Client: My target is 2-C-methyl-D-erythritol 4-phosphate cytidylyltransferase from Bacillota.

Target sequence: MFEFIIKNKKSFSTAAVIVAAGNSSRMNYQDKQFIDILGKPVLAHTLTAFQKAPSIDGIFVVSREQDILIVSDIIKAFNITKAVSVAPGGETRTESVKSGINAVGDYDYIAIHDGARPCVLPEHIDNVVDAAVRTGAAALGCPACDTLKSVDAHLNIIGTVERKGIWQIQTPQVFKSEIIKKAYEYAQKNDLTATDDCGLVELIGVSITVVEGTASNVKLTRQEDLSLICSILAQNQETS

Starting design, a 69-residue minibinder: SSEEEIEEEERGARQEVREEMEKRGYENSPEAAIQLLQELMELIDEEGLSPIIYFVVRRMRDEYRRRLQ

Computed backbone of the complex, before any changes:
């Protein structure tokens, strides 16, 4: 019964790099990844989503050095059995992601995700991996829904930006390992930066596929995001 | 793995699933087809089998789900 399917062992492996090394910037709390929501730290919700995604084989967390023990405790407490290591990050997101890529070792694909996006759905993680396996590089995103204007340094509207074809890019962002490693090497060698990992991959001329997700994949950036995230996580628990 | 290897896995998986659906008479029973495909997805995950095949089986399940809606 299903003899062909059963013979086909795992043909590739995917690691997740969860970036949780940022300092608080716009919040009253210094350690936003550890705020409890529905009885779990924000980071635990994020790790649980990746734990539940069938396409993720190993989880590598990048944290501040002072947080490594706290993160290790979270991994144990919430049964994150796919977790492989917790590595220290750097002063910037780029340095922290590079630390995570170095810790991954020998995986075929690397999914890079913001630790502060606890609402990501396991199904959407899998969708981005599926796309990256086919094209080499993919990222989760949503079409822009608000009217977009360009604005000068004095906050005067210059004009309307055509919204059609404009997307807000989220994480996970998933890449064939050789692609993302090459992008980070190129960026370091040429002293280049980008706002996300897709930006670095674009610099080496690789096309990136966007996979449609939901606006519910909120990044915890500001205090007011907490109540929204709590509502989304509560609803996700009711439907699982 | 190459594009050719991926396509081979996909074709083989689709073929085998279709053959099993025909054997069970599930072609015209979306509910039974969805249940079989969900059980197969669980097997693929539990046994650590090909993710390519997991994604194919999930797409086939979603095709049947759309027929119910």
């Amino acid at each position: 019964m299903f003899e062909f399917i059963i013979k086909n062992k795992k043909s590739f492996s995917t690691a997740a790099v969860i970036v949780a090394a940022g300092n608080s910037s716009r919040m009253n709390y210094q350690d936003k990844q550890f705020i409890d929501i529905l009885g779990k730290p924000v980071l635990a919700h994020t790790l649980t989503a990746f734990q539940k995604a069938p396409s993720i084989d190993g989880i590598f967390v990048v944290s501040r050095e002072q947080d490594i023990l706290i993160v290790s405790d979270i991994i144990k407490a919430f049964n994150i059995t796919k977790a492989v290591s917790v590595a220290p990050g750097g002063e910037t997101r780029t340095e922290s992601v590079k630390s995570g890529i170095n810790a991954v070792g020998d995986y075929d694909y690397i999914a890079i995700h913001d630790g502060a996006r606890p609402c990501v759905l396991p199904e959407h993680i899998d969708n981005v991996v599926d796309a990256a396996v086919r094209t080499g590089a993919a990222a989760l995103g949503c079409p822009a829904c608000d009217t977009l204007k360009s604005v000068d340094a004095h906050l005067n509207i210059i004009g309307t930006v055509e919204r059609k074809g404009i997307w807000q890019i989220q994480t996970p962002q998933v890449f064939k390992s050789e692609i993302i490693k090459k992008a980070y090497e190129y960026a370091q060698k040429n002293d280049l930066t980008a706002t996300d990992d897709c930006g670095l991959v674009e610099l080496i001329g690789v096309s990136i596929t966007v996979v449609e997700g939901t606006a519910s994949n909120v990044k915890l950036t500001r205090q007011e995001d907490l109540s929204l995230i709590c509502s989304i996580l509560a609803q996700n628990q009711e439907t699982s | 793995s190459s594009e050719e290897e991926i396509e081979e896995e996909e074709r083989g998986a689709r073929q085998e699933v279709r053959e099993e659906m025909e054997k069970r008479g599930y072609e015209n029973s979306p509910e039974a087809a969805i249940q079989l495909l969900q059980e197969l997805m669980e097997l693929i995950d539990e046994e650590g089998l090909s993710p390519i095949i997991y994604f194919v089986v999930r797409r086939m399940r979603d095709e049947y789900r759309r027929r119910l809606q």

How does it sit on the target?

Consultant: Mainly against the target's N-terminal stretch. Binder A13, L36, L40, I44, L49 and I53 form a hydrophobic face against target F2, I5 and I6, with binder E16 and E20 alongside. The binder's loop makes backbone hydrogen bonds with target N8 and K10, and its third helix meets target F12, P54 and the helix running from D126 to R134. All structures and outcomes here are computed predictions, untested by experiment.

Client: If the binder carries E16→K, does binding get stronger?

Consultant: No, it is predicted to weaken sharply. E16, on the first helix, lies against target F2, E3 and F4 and hydrogen bonds to the backbone of E3, F4 and I5. A carboxylate suits the exposed amide groups at the start of a helix. Lysine cannot accept those bonds, which may be why this design has no reliable placement.

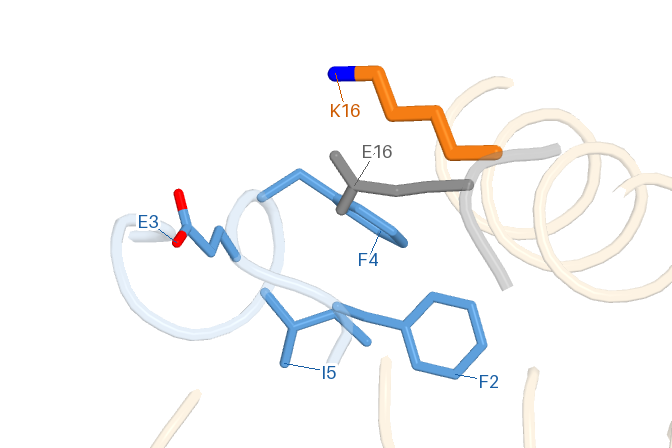
E16→K beside target F2, E3, F4 and I5, with the old side chain gray, the new one orange and target residues blue. Dashes in these pictures mark polar contacts in a single prediction; a bond that most other predictions lack is treated as absent in the text.

Client: After Y54→F, how well does it bind?

Consultant: About as well as before, by the prediction, so tyrosine stays. Either ring at this third-helix position rests against target P54, suggesting that the hydroxyl adds little.

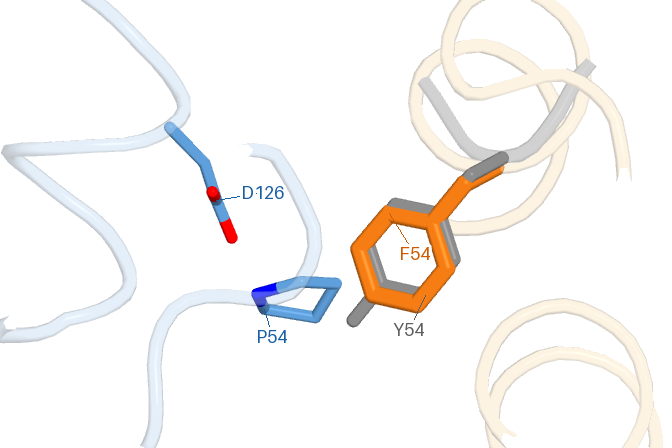
Y54→F with target P54 and D126.

Client: Is the L40→I design stronger or weaker than the current lead?

Consultant: Neither; its modelled binding is about equivalent, and leucine stays. L40, on the second helix, touches target F2 and I5, while isoleucine keeps only F2. The position seems to tolerate some reshaping of a hydrophobic side chain.

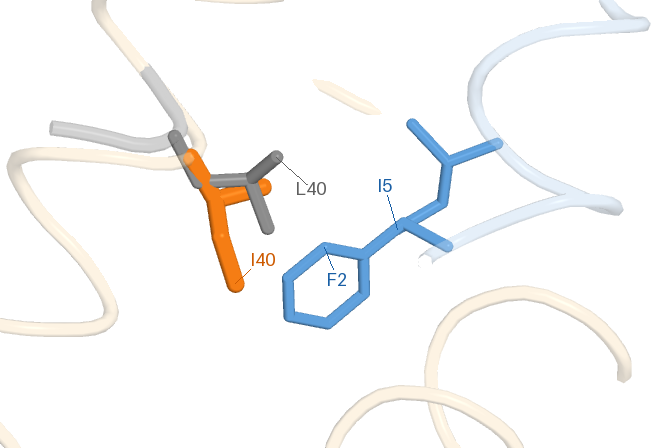
L40→I with target F2 and I5.

Client: What happens to predicted affinity with E16→S?

Consultant: It falls steeply, and the binder has no dependable position on the target. Serine can hydrogen bond, but it is uncharged and probably too short to reach the target backbone that glutamate holds.

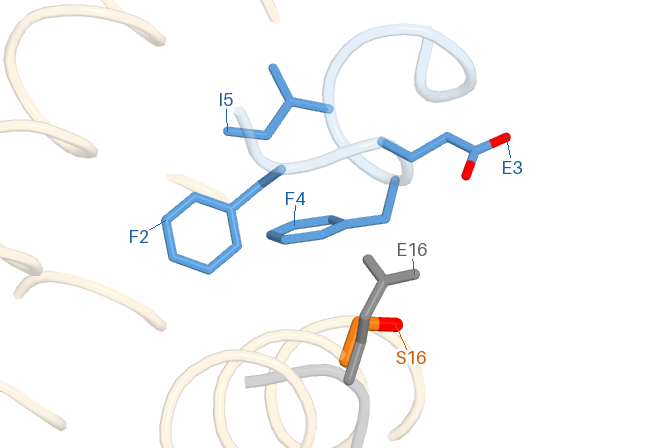
E16→S with target F2, E3, F4 and I5.

Client: If L40→K/R58→T is the only difference from the current lead, does binding remain the same?

Consultant: No, it is expected to decrease greatly, and no convincing complex emerges. Lysine puts a charge where leucine meets the hydrophobic target F2 and I5. On the third helix, threonine is probably too short to replace arginine's hydrogen bond to target N127. Either change, or both, could be responsible.

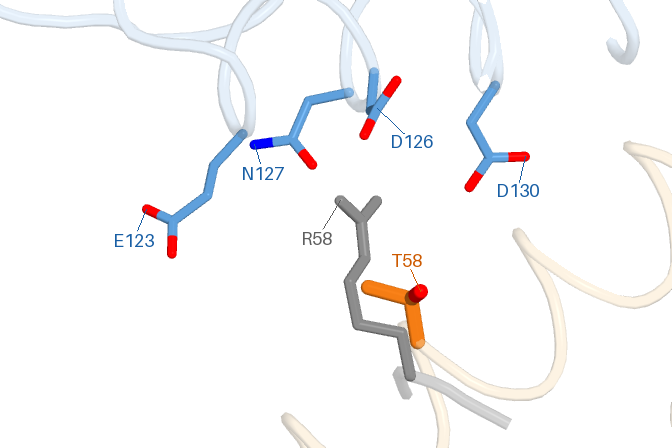
R58→T laid onto the earlier design's pose, with target E123, D126, N127 and D130.

Client: How's binding affected by E16→Y?

Consultant: Very negatively in the prediction, which leaves the binder's placement uncertain. A bulky, neutral ring is likely a poor substitute for a carboxylate against the backbone of target E3, F4 and I5.

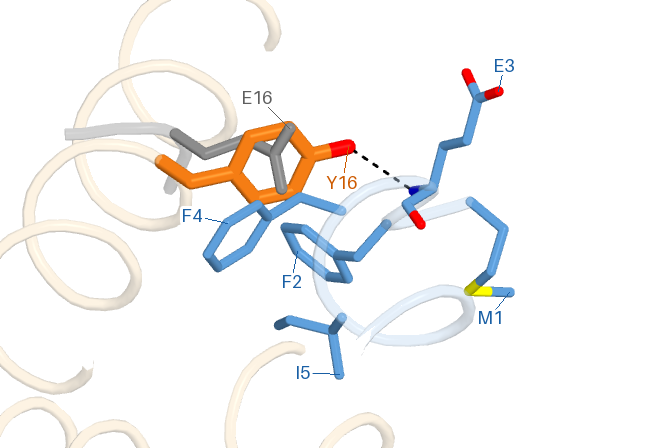
E16→Y with target M1, F2, E3, F4 and I5.

Client: If the binder carries S2→R/F55→V, does binding get stronger?

Consultant: Yes, it is predicted to get much stronger, and this becomes the current lead. On the first helix, S2 has no steady target contact, while arginine grazes target Y109 and V133. On the third, valine keeps phenylalanine's contacts with target D126 and D130 but gives up target S55, which binder P51 now meets. Binder I6 also settles against target V133, and binder R59 no longer sits near the like charge of target R134. A smaller side chain at 55 may let the binder seat better, but neither change is tried alone, so neither gets the credit.

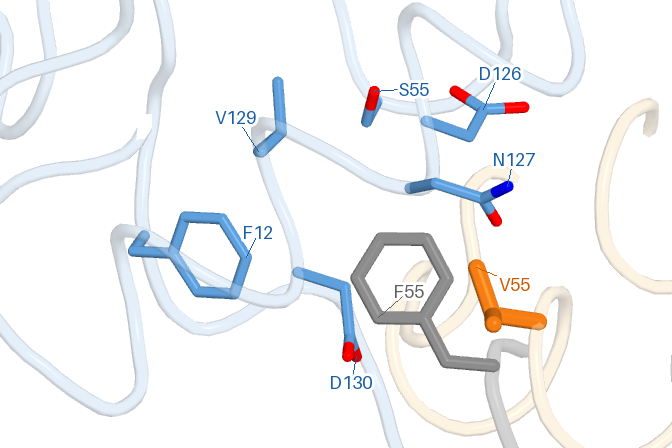
F55→V with target F12, S55, D126, N127, V129 and D130.

Client: After E9→N/E10→I, how well does it bind?

Consultant: Less well than before, by the prediction, so both first-helix glutamates stay. E9 only brushes the target, whereas asparagine lies against target N8 and hydrogen bonds to it. But isoleucine gives up E10's salt bridge with target R134, and binder I6 loses target V133. Those losses plausibly outweigh the new bond, though the two changes cannot be separated.

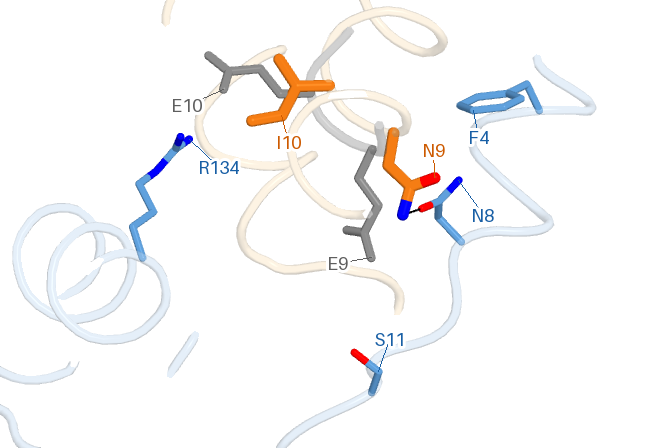
E9→N/E10→I with target F4, N8, S11 and R134.

Client: Is the A13→V design stronger or weaker than the current lead?

Consultant: Much weaker, as modelled, with no trustworthy bound arrangement. A13, on the first helix, sits against target I5. There is probably no room for a branched side chain, and valine also favors helices less than alanine does.

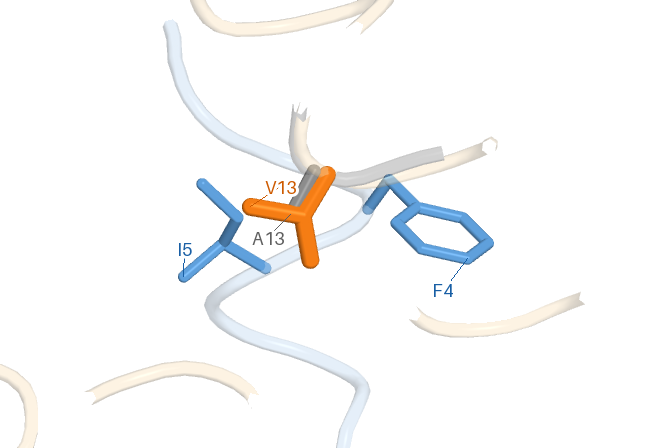
A13→V with target F4 and I5.

Client: What happens to predicted affinity with E16→M?

Consultant: It drops a long way, and the binder cannot be placed with confidence. Methionine has roughly glutamate's reach but lacks its charge and strong hydrogen bonding, so filling the space beside target F2, E3 and F4 appears insufficient.

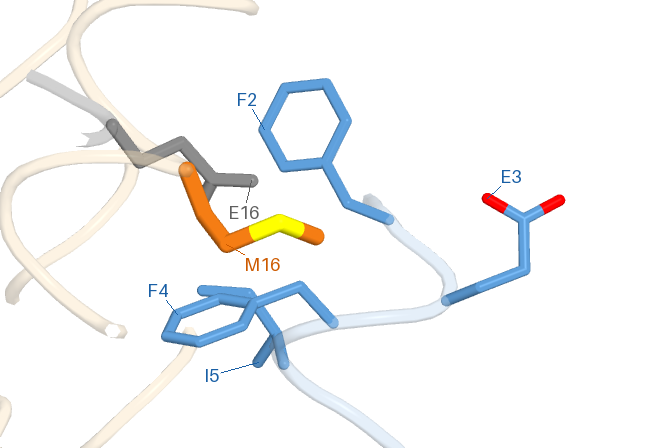
E16→M with target F2, E3, F4 and I5.

Client: If G48→Q is the only difference, does binding remain the same?

Consultant: No, it is expected to increase, and this design becomes the current lead. Before the change, this loop glycine only skims target K9 and K10. Glutamine restores the backbone-to-backbone hydrogen bond with K10 seen in the starting design. Since that bond involves no side chain, the benefit may come from a less flexible loop.

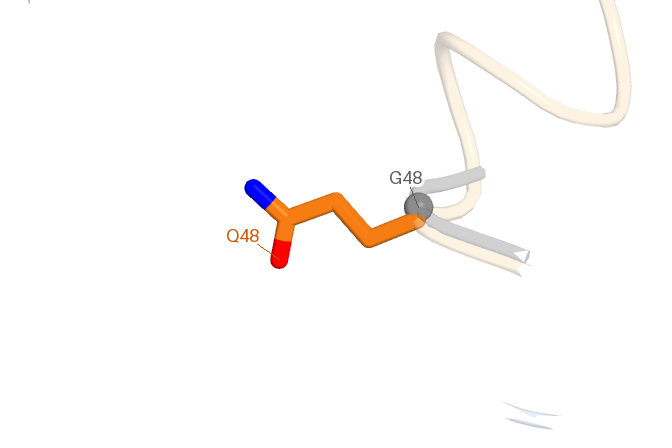
G48→Q, with no target residue near enough to be drawn.

Client: How's binding affected by E20→Y?

Consultant: Negatively, and by a large predicted margin. Both side chains at this first-helix position lie against target M1 and F2, but with tyrosine, binder L40 loses target I5 and binder L43 loses target I6. The larger ring may wedge the second helix away from that hydrophobic patch.

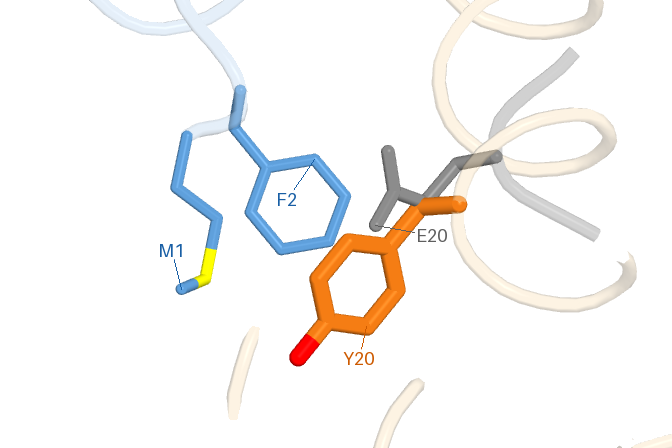
E20→Y with target M1 and F2.

Client: If the binder carries E9→L, does binding get stronger?

Consultant: Yes, it is predicted to, and the change joins the current lead. Glutamate makes only glancing contact with target F4 and N8, while leucine fits against N8. A nonpolar, helix-friendly side chain may cover this edge of the interface better than a charged one. The gain comes despite binder V55 losing contact with target D126.

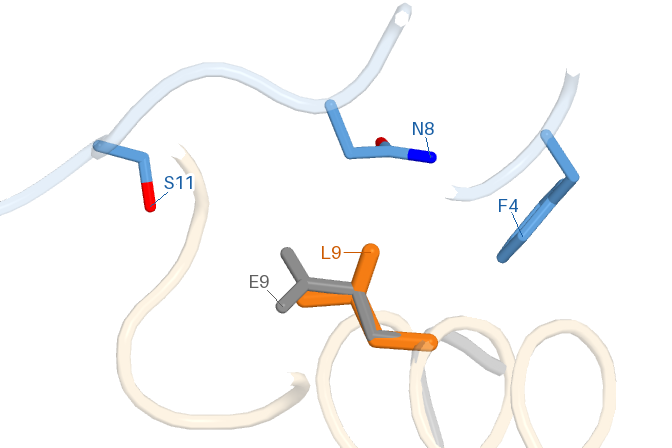
E9→L with target F4, N8 and S11.

Client: After Y54→D, how well does it bind?

Consultant: Far less well, according to the prediction, which finds no reliable docking. Aspartate removes the ring that covers target P54 and brings a negative charge near target D126. Since phenylalanine is tolerated, the lost ring or the added charge is a likelier cause than the lost hydroxyl.

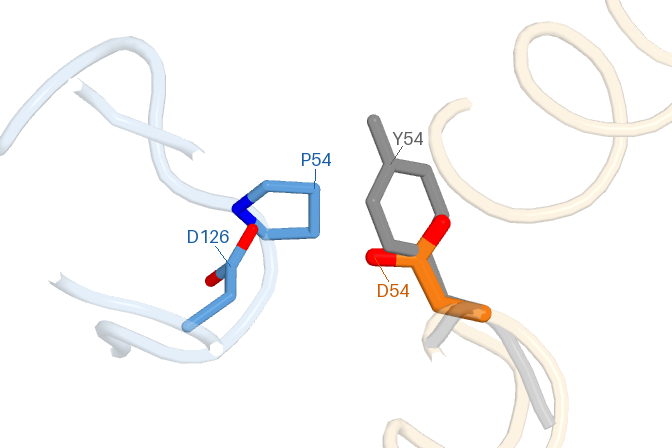
Y54→D laid onto the earlier design's pose, with target P54 and D126.

Client: Is the R24→M design stronger or weaker than the current lead?

Consultant: Weaker, as modelled, so arginine stays. R24, on the first helix, hardly reaches target M1, while methionine makes fuller contact with it. The contacts do not explain this result.

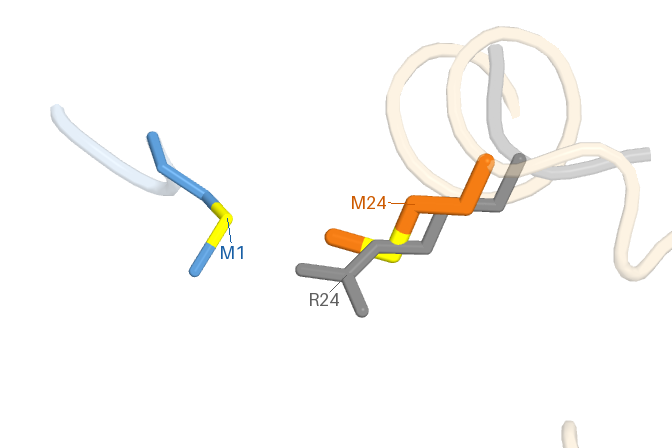
R24→M with target M1.

Client: What happens to predicted affinity with L43→F/R58→S?

Consultant: It falls, and neither change is kept. On the second helix, phenylalanine touches target I6 as leucine does. In the current lead, R58 lies along target E123 and hydrogen bonds to its backbone and to target N127, whereas serine scarcely reaches E123. Elsewhere, binder R61 gains a salt bridge with target E123 and binder V55 regains target D126, but binder R59 again approaches the like charge of target R134. Losing arginine's bonds is a plausible cause, though the larger ring at 43 may contribute.

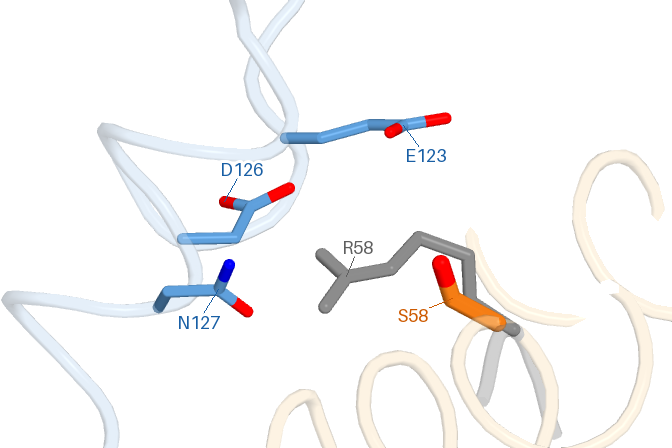
R58→S with target E123, D126 and N127.

Client: Which design is best overall?

Consultant: The one carrying S2→R/E9→L/G48→Q/F55→V. It is predicted to bind far better than the starting design, and its interface is modelled with confidence.

Its sequence: SREEEIEELERGARQEVREEMEKRGYENSPEAAIQLLQELMELIDEEQLSPIIYVVVRRMRDEYRRRLQ

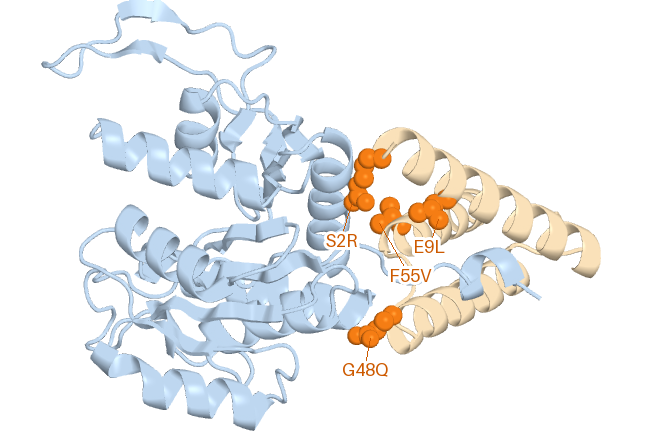
The whole final complex, with the target pale blue, the binder pale orange and side chains that differ from the start as orange spheres.

Client: What does this target want from a binder?

Consultant: Most clearly, the predictions favor glutamate at binder position 16, bonding to the backbone where the target's first helix begins. Lysine, serine, tyrosine and methionine all fare far worse. Around it they favor a hydrophobic face over target F2, I5 and I6, with a small alanine at 13, leucine or isoleucine at 40, and binder L36, L43, I44, L49 and I53 completing the surface.

Further out, they favor an aromatic ring at 54 against target P54, leucine at 9 against target N8, and glutamine over glycine at 48, where the loop bonds to target K10. Arginine at 2 with valine at 55 is favored as a pair. Binder E10's salt bridge to target R134 and binder R58's hydrogen bonds to target E123 and N127 look worth keeping, though that evidence also comes from paired changes.

The predictions argue against extra bulk at 13 or 20, aspartate at 54, methionine at 24 and, less certainly, a charge at 40 within the hydrophobic face.